Tuning an antibody against a DUF6907 protein

A strand-borne tryptophan, with aspartates close by, is the most distinctive residue of this site on a DUF6907 domain-containing protein from Streptomyces albidoflavus. The binder is an antibody Fv. All structures and outcomes here are computed predictions, and none has been measured.

Target: MSERIVRIRTVDHGTIETPCPGWCTEDHENDPFPTYRVDIDHKGPDTSIPVPTSSGPRTLLTTTLTRRPFTELATGTGTFVNVEIDGDWYPMGPAGLDAMAAGLVEAAVALRRTARHLAALQARERRR

Starting Fv: VH: QVQLQQSAAELARPGASVKMSCKASGYTFTFYYMHWIKQRPGQGLEWIGYIRVSTGPTEYNQKFRDKTTLTADKSSSTAYMQLSSLTSEDSAVYYCARHKPSYRSDFYWGQGTLVTVSA VL: QAVVTQESALTTSPGETVTLTCRSSTGAVKNGKGVNWVQEKPDHLFTGLIGGRFRLRPGVPARFSGSLIGDKAALTITGAQTEDEAIYFCALGYKLHWVFGGGTKLTVL

Co-folded model of the target and the binder:
Amino acid sequence: MSERIVRIRTVDHGTIETPCPGWCTEDHENDPFPTYRVDIDHKGPDTSIPVPTSSGPRTLLTTTLTRRPFTELATGTGTFVNVEIDGDWYPMGPAGLDAMAAGLVEAAVALRRTARHLAALQARERRR
Amino acid sequence: QVQLQQSAAELARPGASVKMSCKASGYTFTFYYMHWIKQRPGQGLEWIGYIRVSTGPTEYNQKFRDKTTLTADKSSSTAYMQLSSLTSEDSAVYYCARHKPSYRSDFYWGQGTLVTVSA
Amino acid sequence: QAVVTQESALTTSPGETVTLTCRSSTGAVKNGKGVNWVQEKPDHLFTGLIGGRFRLRPGVPARFSGSLIGDKAALTITGAQTEDEAIYFCALGYKLHWVFGGGTKLTVL
Repeated sequence: MSERIVRIRTVDHGTIETPCPGWCTEDHENDPFPTYRVDIDHKGPDTSIPVPTSSGPRTLLTTTLTRRPFTELATGTGTFVNVEIDGDWYPMGPAGLDAMAAGLVEAAVALRRTARHLAALQARERRR
Repeated sequence: QVQLQQSAAELARPGASVKMSCKASGYTFTFYYMHWIKQRPGQGLEWIGYIRVSTGPTEYNQKFRDKTTLTADKSSSTAYMQLSSLTSEDSAVYYCARHKPSYRSDFYWGQGTLVTVSA
Repeated sequence: QAVVTQESALTTSPGETVTLTCRSSTGAVKNGKGVNWVQEKPDHLFTGLIGGRFRLRPGVPARFSGSLIGDKAALTITGAQTEDEAIYFCALGYKLHWVFGGGTKLTVL
């Protein structure tokens, strides 16, 4: 996808022009909330994974394509996926995402085993 | 898991200074701004300011600019707020809270530090 | 200086939908990027609920949602629960500054 040039207001470098990737959904030009240049980010759509609970659905994690073109942080200026869990975020590359996915598969198997065990216990309780 | 552990309650006399701390754990300290908020009984919340802990820039509510100094130590993941020239109006609970203004985050709050200023 | 105004108190019942509002003295709230909602429970337990662009904090029940209604920001609780009884603050961003509203005490009877 081609990148477009956007105008972004900064508190420390005035208004700058910078490429915005086609996957970015941020409305940089109509943002009334300026930021430092080093904190400029491009973000794709959020993908949230819900889980049901007795108190209603809750978000387990959220993934978002992210790039920070001027960052001084160790994440670097390239594209990564920002994974948010419980209000905190973790930058991930493809291998990290694959490892996280593997862990979630193992968790799902464990939950299904627990559900069968509970069902058996409940059935015994009803026969008494 | 994220924690913001604030320092113990302070008892001070008018005219003194106090410096309180906010130690962060469970997340990357330099990815967030550290904000400070004042709560007096029955008076709601007042935003004091923030420090961009990665590089040091600060921003203050005009009301607190001559009252407060915000600092941070990246090596210990600790933010500090100093209040100077204390008066009884500075008696309050003070919270640290992390946040990113340009990101879709919410405020994550510490447990608060009570400051009592009495003659 | 900007003033952020909230209802001082609201009463609802379990299962009902209630909406809290947040008004800026400087004009209409134009998007959710500078809007945050925070819950206070005893003793001084502050929990973020809604972040910028009305993003629901992970782990917060889905019955909570943020929106714009007219020229105000709004927090809606769809199907209120007794544990939702609390004080709710909005915080509005103005450039690099934040201003908290006075808080709304929600009673669930």

Binder residues are marked HC (heavy chain) or LC (light chain), and unmarked residues belong to the target. Numbering runs sequentially along each chain. Each round makes swaps in the parent, the best design so far.

1. Q: HC S54 has no steady contact, HC P101 rests on F33 and LC K95 on P34. What do HC S54A, HC P101Y and LC K95G do together? A: The modelled interface improves, and all three carry forward. HC Y101 lies against D39, HC A54 grazes E72 and L73, and LC G95 skims P32 to P34. HC R52 gains a salt bridge to E72, which HC T55 also meets. The credit cannot be divided among the swaps.

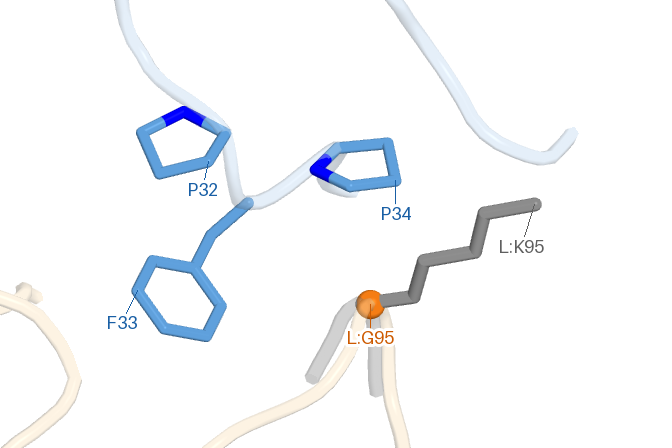
LC K95G beside P32, F33 and P34, with the old side chain gray, the new one orange and target residues blue. These views use one predicted model apiece and draw its polar contacts as dashes; the text follows the consensus of the predictions, so the two can differ.

2. Q: HC T30 in CDR-H1 only brushes L73. How does the longer, charged HC T30R fare? A: The predicted effect is negative, and the parent stays. The arginine does lean on L73, but HC Y50 loses its hydrogen bond to Y36 and LC R55 its salt bridge to D46. Those distant losses may outweigh the local gain.

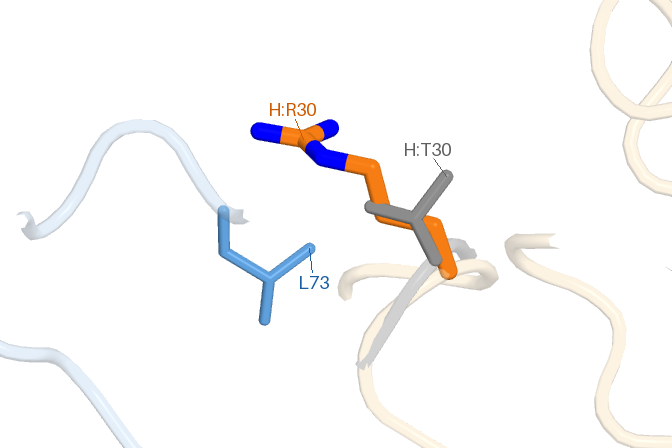
HC T30R beside L73.

3. Q: HC Y33 lies against Y36 and hydrogen-bonds to D39. What happens with HC Y33R? A: The swap is predicted to be strongly deleterious and is dropped. The Fv can no longer be placed reliably. Arginine could in principle pair with D39, but HC R52 already does, so it may crowd positive charges while giving up an aromatic ring.

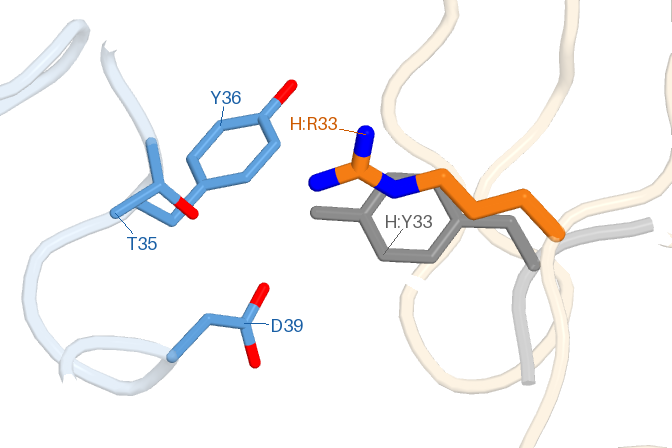
HC Y33R with T35, Y36 and D39.

4. Q: HC Y27 makes glancing contact with D88. What comes of HC Y27E? A: The modelled interface deteriorates, so tyrosine stays. The variant's placement is uncertain, but a carboxylate beside D88 would plausibly be repelled.

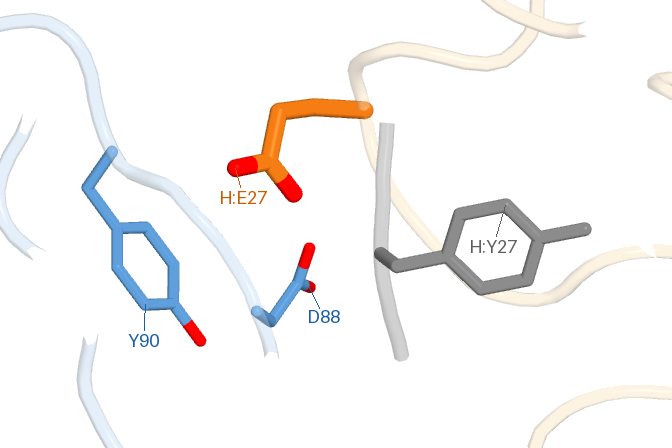
HC Y27E near D88 and Y90, with the variant laid onto the earlier design's pose.

5. Q: LC L96 in CDR-L3 sits against V11. How does LC L96P compare? A: Its predicted effect is negative, with no dependable binding arrangement, and leucine is kept. Proline probably shortens the hydrophobic reach toward V11 and may bend the loop.

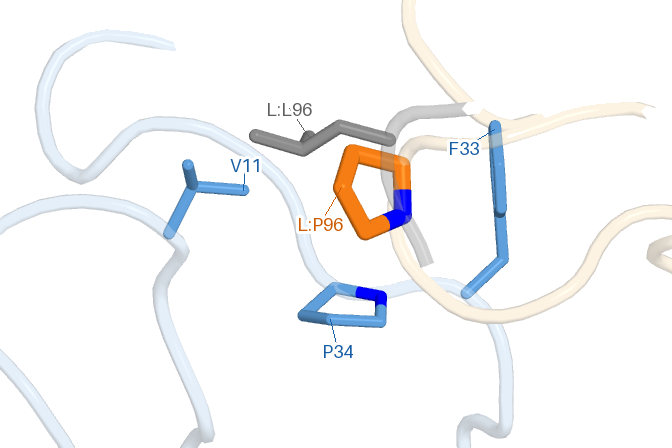
LC L96P with V11, F33 and P34.

6. Q: HC K100 in CDR-H3 rests on W89, close to the similarly charged R68. What does HC K100Y do? A: It is predicted to be beneficial and enters the parent. Tyrosine keeps the W89 contact and hydrogen-bonds to R68 and N82, although LC R55 loses its bridge to D46. Relief of repulsion from R68 is a likely reason for the gain.

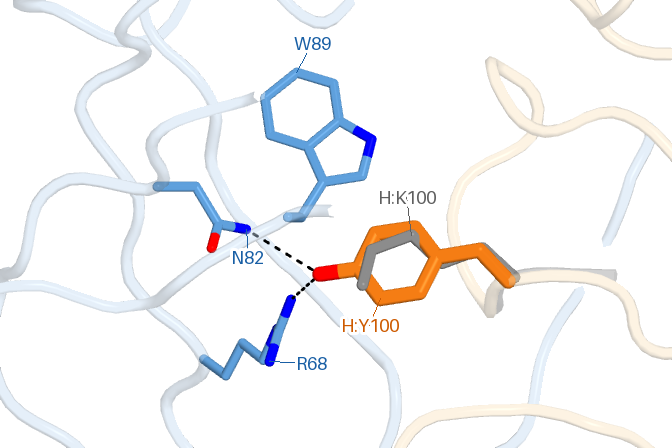
HC K100Y with R68, N82 and W89.

7. Q: HC T58 grazes Y36, while HC R98 forms a salt bridge with D88 and LC R55 with E84. What follows from HC T58G, HC R98I and LC R55L? A: The modelled interface deteriorates sharply, and the set is discarded. No trustworthy complex emerges. Replacing arginines with hydrophobic side chains would leave D88 and E84 without their partners, though no single swap can be blamed.

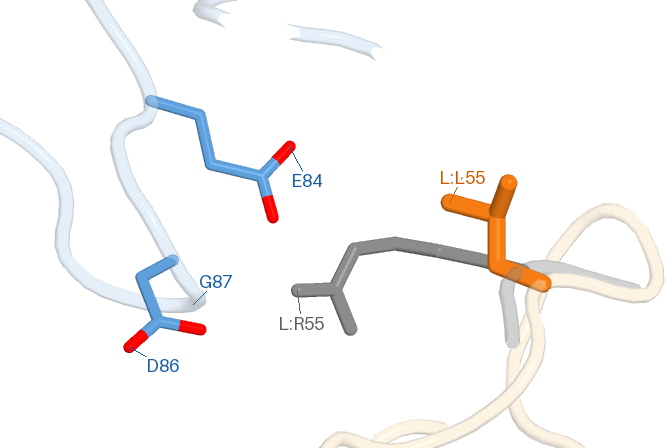
LC R55L with E84, D86 and G87.

8. Q: HC R52 lies on Y36 and pairs with D39 and E72. LC Y94 brushes F33, and LC G95 skims P32 to P34. How do HC R52Q, LC Y94T and LC G95K fare? A: The predicted effect is strongly negative, the docking becomes uncertain, and the parent stands. Glutamine cannot supply arginine's salt bridges, making it a natural suspect, but the LC swaps may contribute.

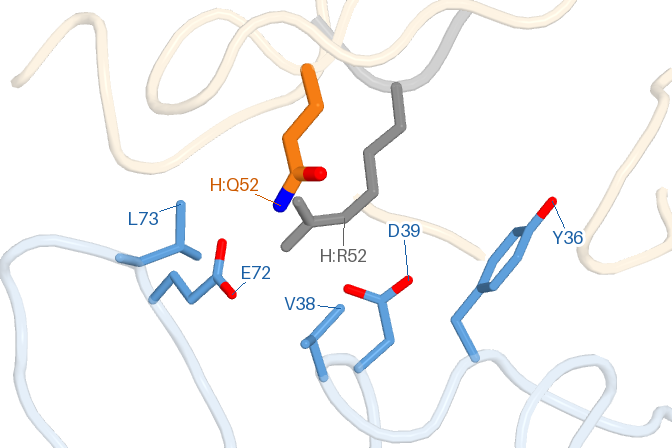
HC R52Q with Y36, V38, D39, E72 and L73.

9. Q: LC G95 has only light contact with P32, F33 and P34. What does a ring do there, in LC G95F? A: The swap is predicted to be neutral, and glycine remains. Phenylalanine settles against V11 and P34, and HC Y103 meets E26. The contacts do not explain why this brings no gain.

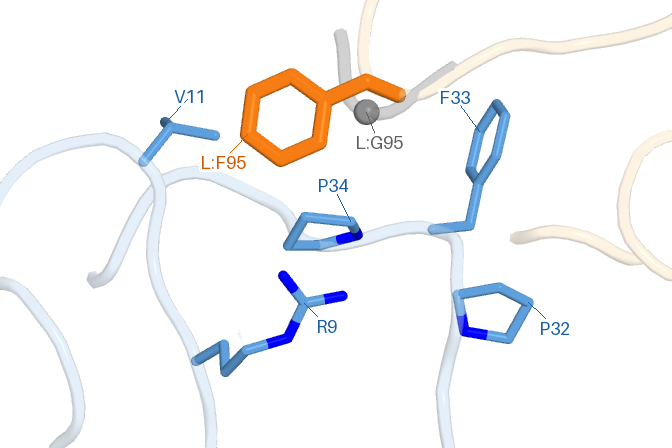
LC G95F with R9, V11, P32, F33 and P34.

10. Q: HC Y100 hydrogen-bonds to R68 and N82 and lies on W89. What does HC Y100S change? A: The prediction is essentially unchanged, and the parent is retained. Serine makes no steady contact, and the links from HC Y50 to Y36 and LC K33 to E26 lapse. This suggests that round 6 owes more to removing lysine than to tyrosine's bonds.

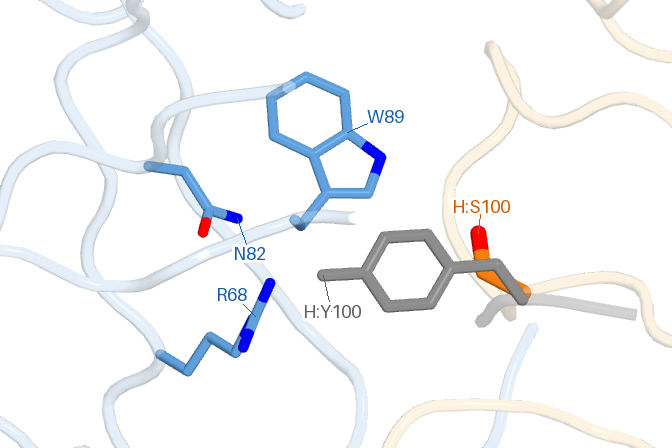
HC Y100S with R68, N82 and W89.

11. Q: Starting from the same tyrosine and its contacts with R68, N82 and W89, what about HC Y100W? A: It too is predicted to be neutral, so tyrosine stays. Tryptophan lies against R68 and W89 without the hydrogen bonds. Small and large uncharged residues both serve, which points to charge mattering more than size.

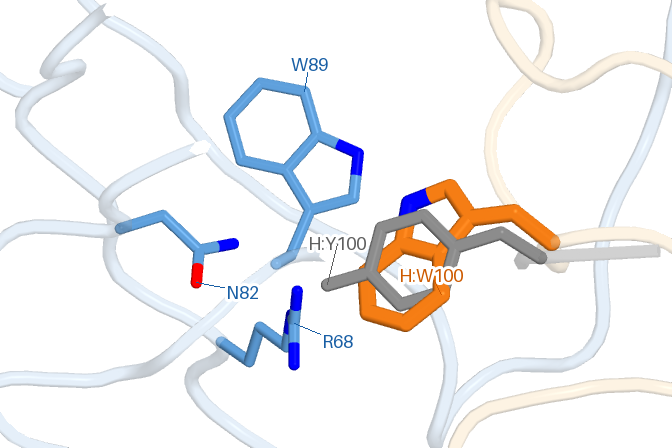
HC Y100W with R68, N82 and W89.

12. Q: HC T55 in CDR-H2 presses against E72. What does removing a methyl group, in HC T55S, do? A: The predicted effect is positive, and serine is carried forward. It only grazes E72, while LC R55 regains its bridge to D46 and reaches W89. Less bulk may let the Fv settle differently, but the local contact alone does not explain the gain.

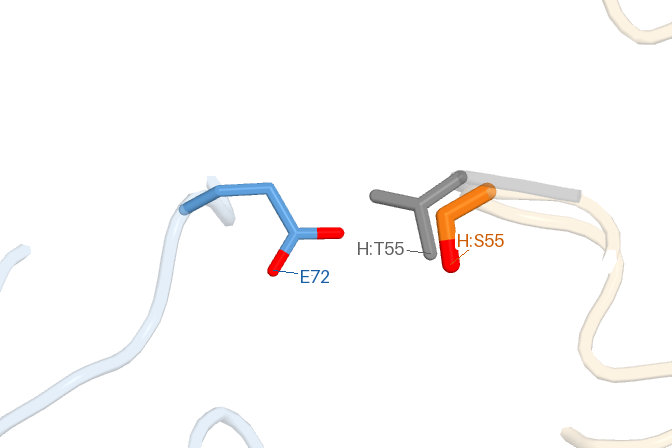
HC T55S beside E72.

13. Q: HC Y100 engages R68, N82 and W89, LC G95 skims P32 to P34, and LC H97 has no steady partner. What do HC Y100G, LC G95K and LC H97Q bring? A: The modelled interface deteriorates, and none is kept. HC G100 and LC Q97 make no lasting contact, and LC K95 merely brushes the same loop. LC K33 loses E26 and F33, and LC P58 loses D86. Glycine may loosen CDR-H3, but the cause is not isolated.

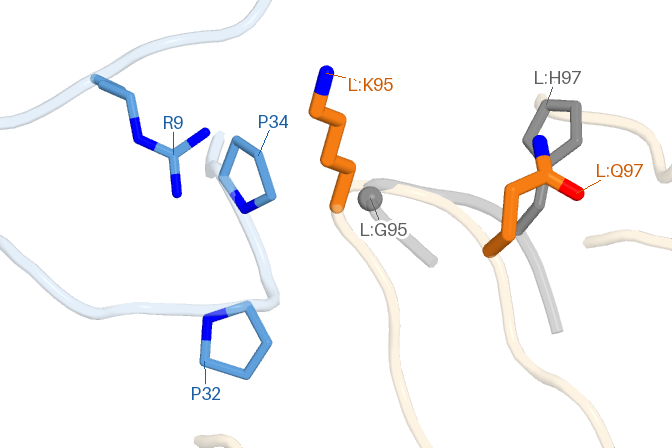
LC G95K and LC H97Q with R9, P32 and P34.

14. Q: HC P57 rests on Y36. HC R104 and LC R53 both form salt bridges with E26, and HC R104 also lies against the positive K43. How do HC P57V, HC R104Q and LC R53K fare? A: The set is predicted to be beneficial and makes the new parent. HC V57 keeps Y36, and HC Q104 touches K43 and W89 and hydrogen-bonds to D46. LC K53 only grazes E26, which now hydrogen-bonds to HC Y103, while HC Y100 loses its bond to R68. Easing repulsion at K43 may help, though that swap is not tested alone.

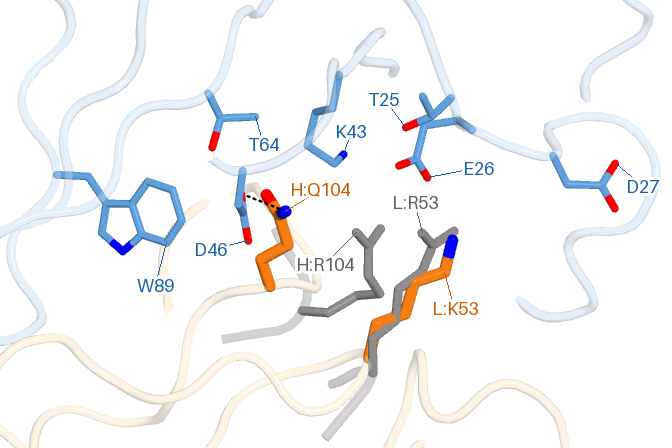
HC R104Q and LC R53K amid E26, K43, D46 and W89.

15. Q: HC D106 in CDR-H3 sits near another carboxylate, E84. What is the effect of HC D106S? A: The modelled interface improves, and serine joins the parent. It has no steady contact itself, so the benefit probably comes from removing repulsion. HC Y100 regains its bond to R68, HC S102 meets W89 and LC R57 bonds to the D86 backbone, although HC Y33 slips off Y36.

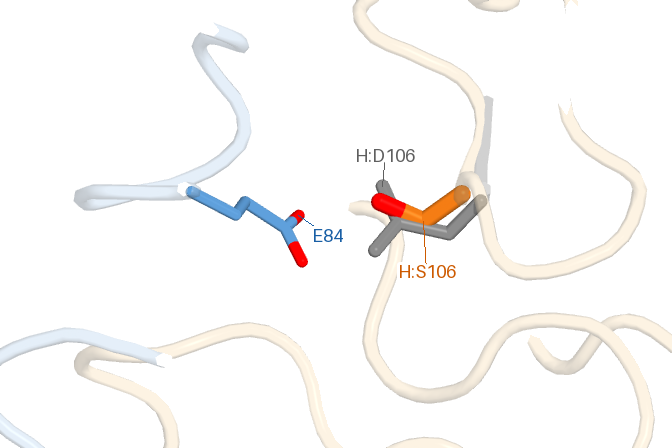
HC D106S beside E84.

16. Q: LC G34 in CDR-L1 just brushes F33. What does LC G34L do? A: The swap is predicted to be neutral and is not adopted. Leucine makes fuller contact with F33, but as in round 9, added hydrophobic contact with this loop brings no evident return.

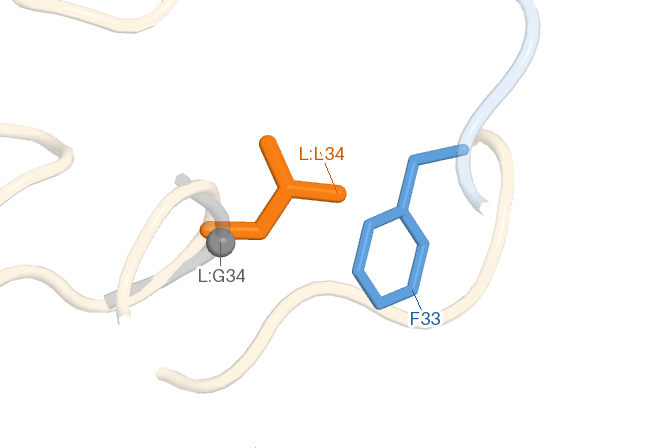
LC G34L beside F33.

The best design is the one from round 15, with a confidently modelled interface and a large predicted improvement over the start. It carries HC S54A, T55S, P57V, K100Y, P101Y, R104Q and D106S, along with LC R53K and K95G.

Final Fv: VH: QVQLQQSAAELARPGASVKMSCKASGYTFTFYYMHWIKQRPGQGLEWIGYIRVASGVTEYNQKFRDKTTLTADKSSSTAYMQLSSLTSEDSAVYYCARHYYSYQSSFYWGQGTLVTVSA VL: QAVVTQESALTTSPGETVTLTCRSSTGAVKNGKGVNWVQEKPDHLFTGLIGGKFRLRPGVPARFSGSLIGDKAALTITGAQTEDEAIYFCALGYGLHWVFGGGTKLTVL

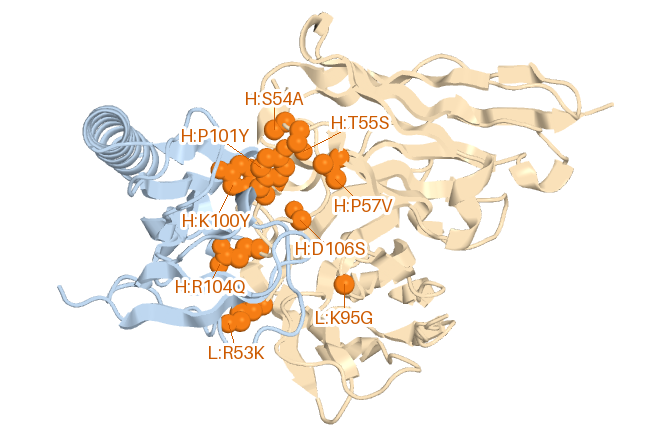
The final complex, with the target pale blue, the binder pale orange and side chains that differ from the start as orange spheres.

What does this target want? The predictions favor positive partners for its carboxylates: HC R52 for D39 and E72, HC R98 for D88, LC R55 for D46 and E84, and LC K33 for E26 and D31. The evidence for the arginines comes from their contacts and from grouped swaps. Single swaps support tyrosine at HC 33 beside D39, leucine at LC 96 against V11, and the small serine at HC 55.

Around W89, R68 and K43, the predictions favor an uncharged stretch of CDR-H3, with tyrosine, serine or tryptophan at HC 100, serine at HC 106 and, less certainly, glutamine at HC 104. They disfavor like charges facing each other, such as lysine near R68 or an acid near E84 or D88, as well as arginine at HC 30 or 33. Extra hydrophobic bulk against F33 and P34 is tolerated but offers no predicted advantage.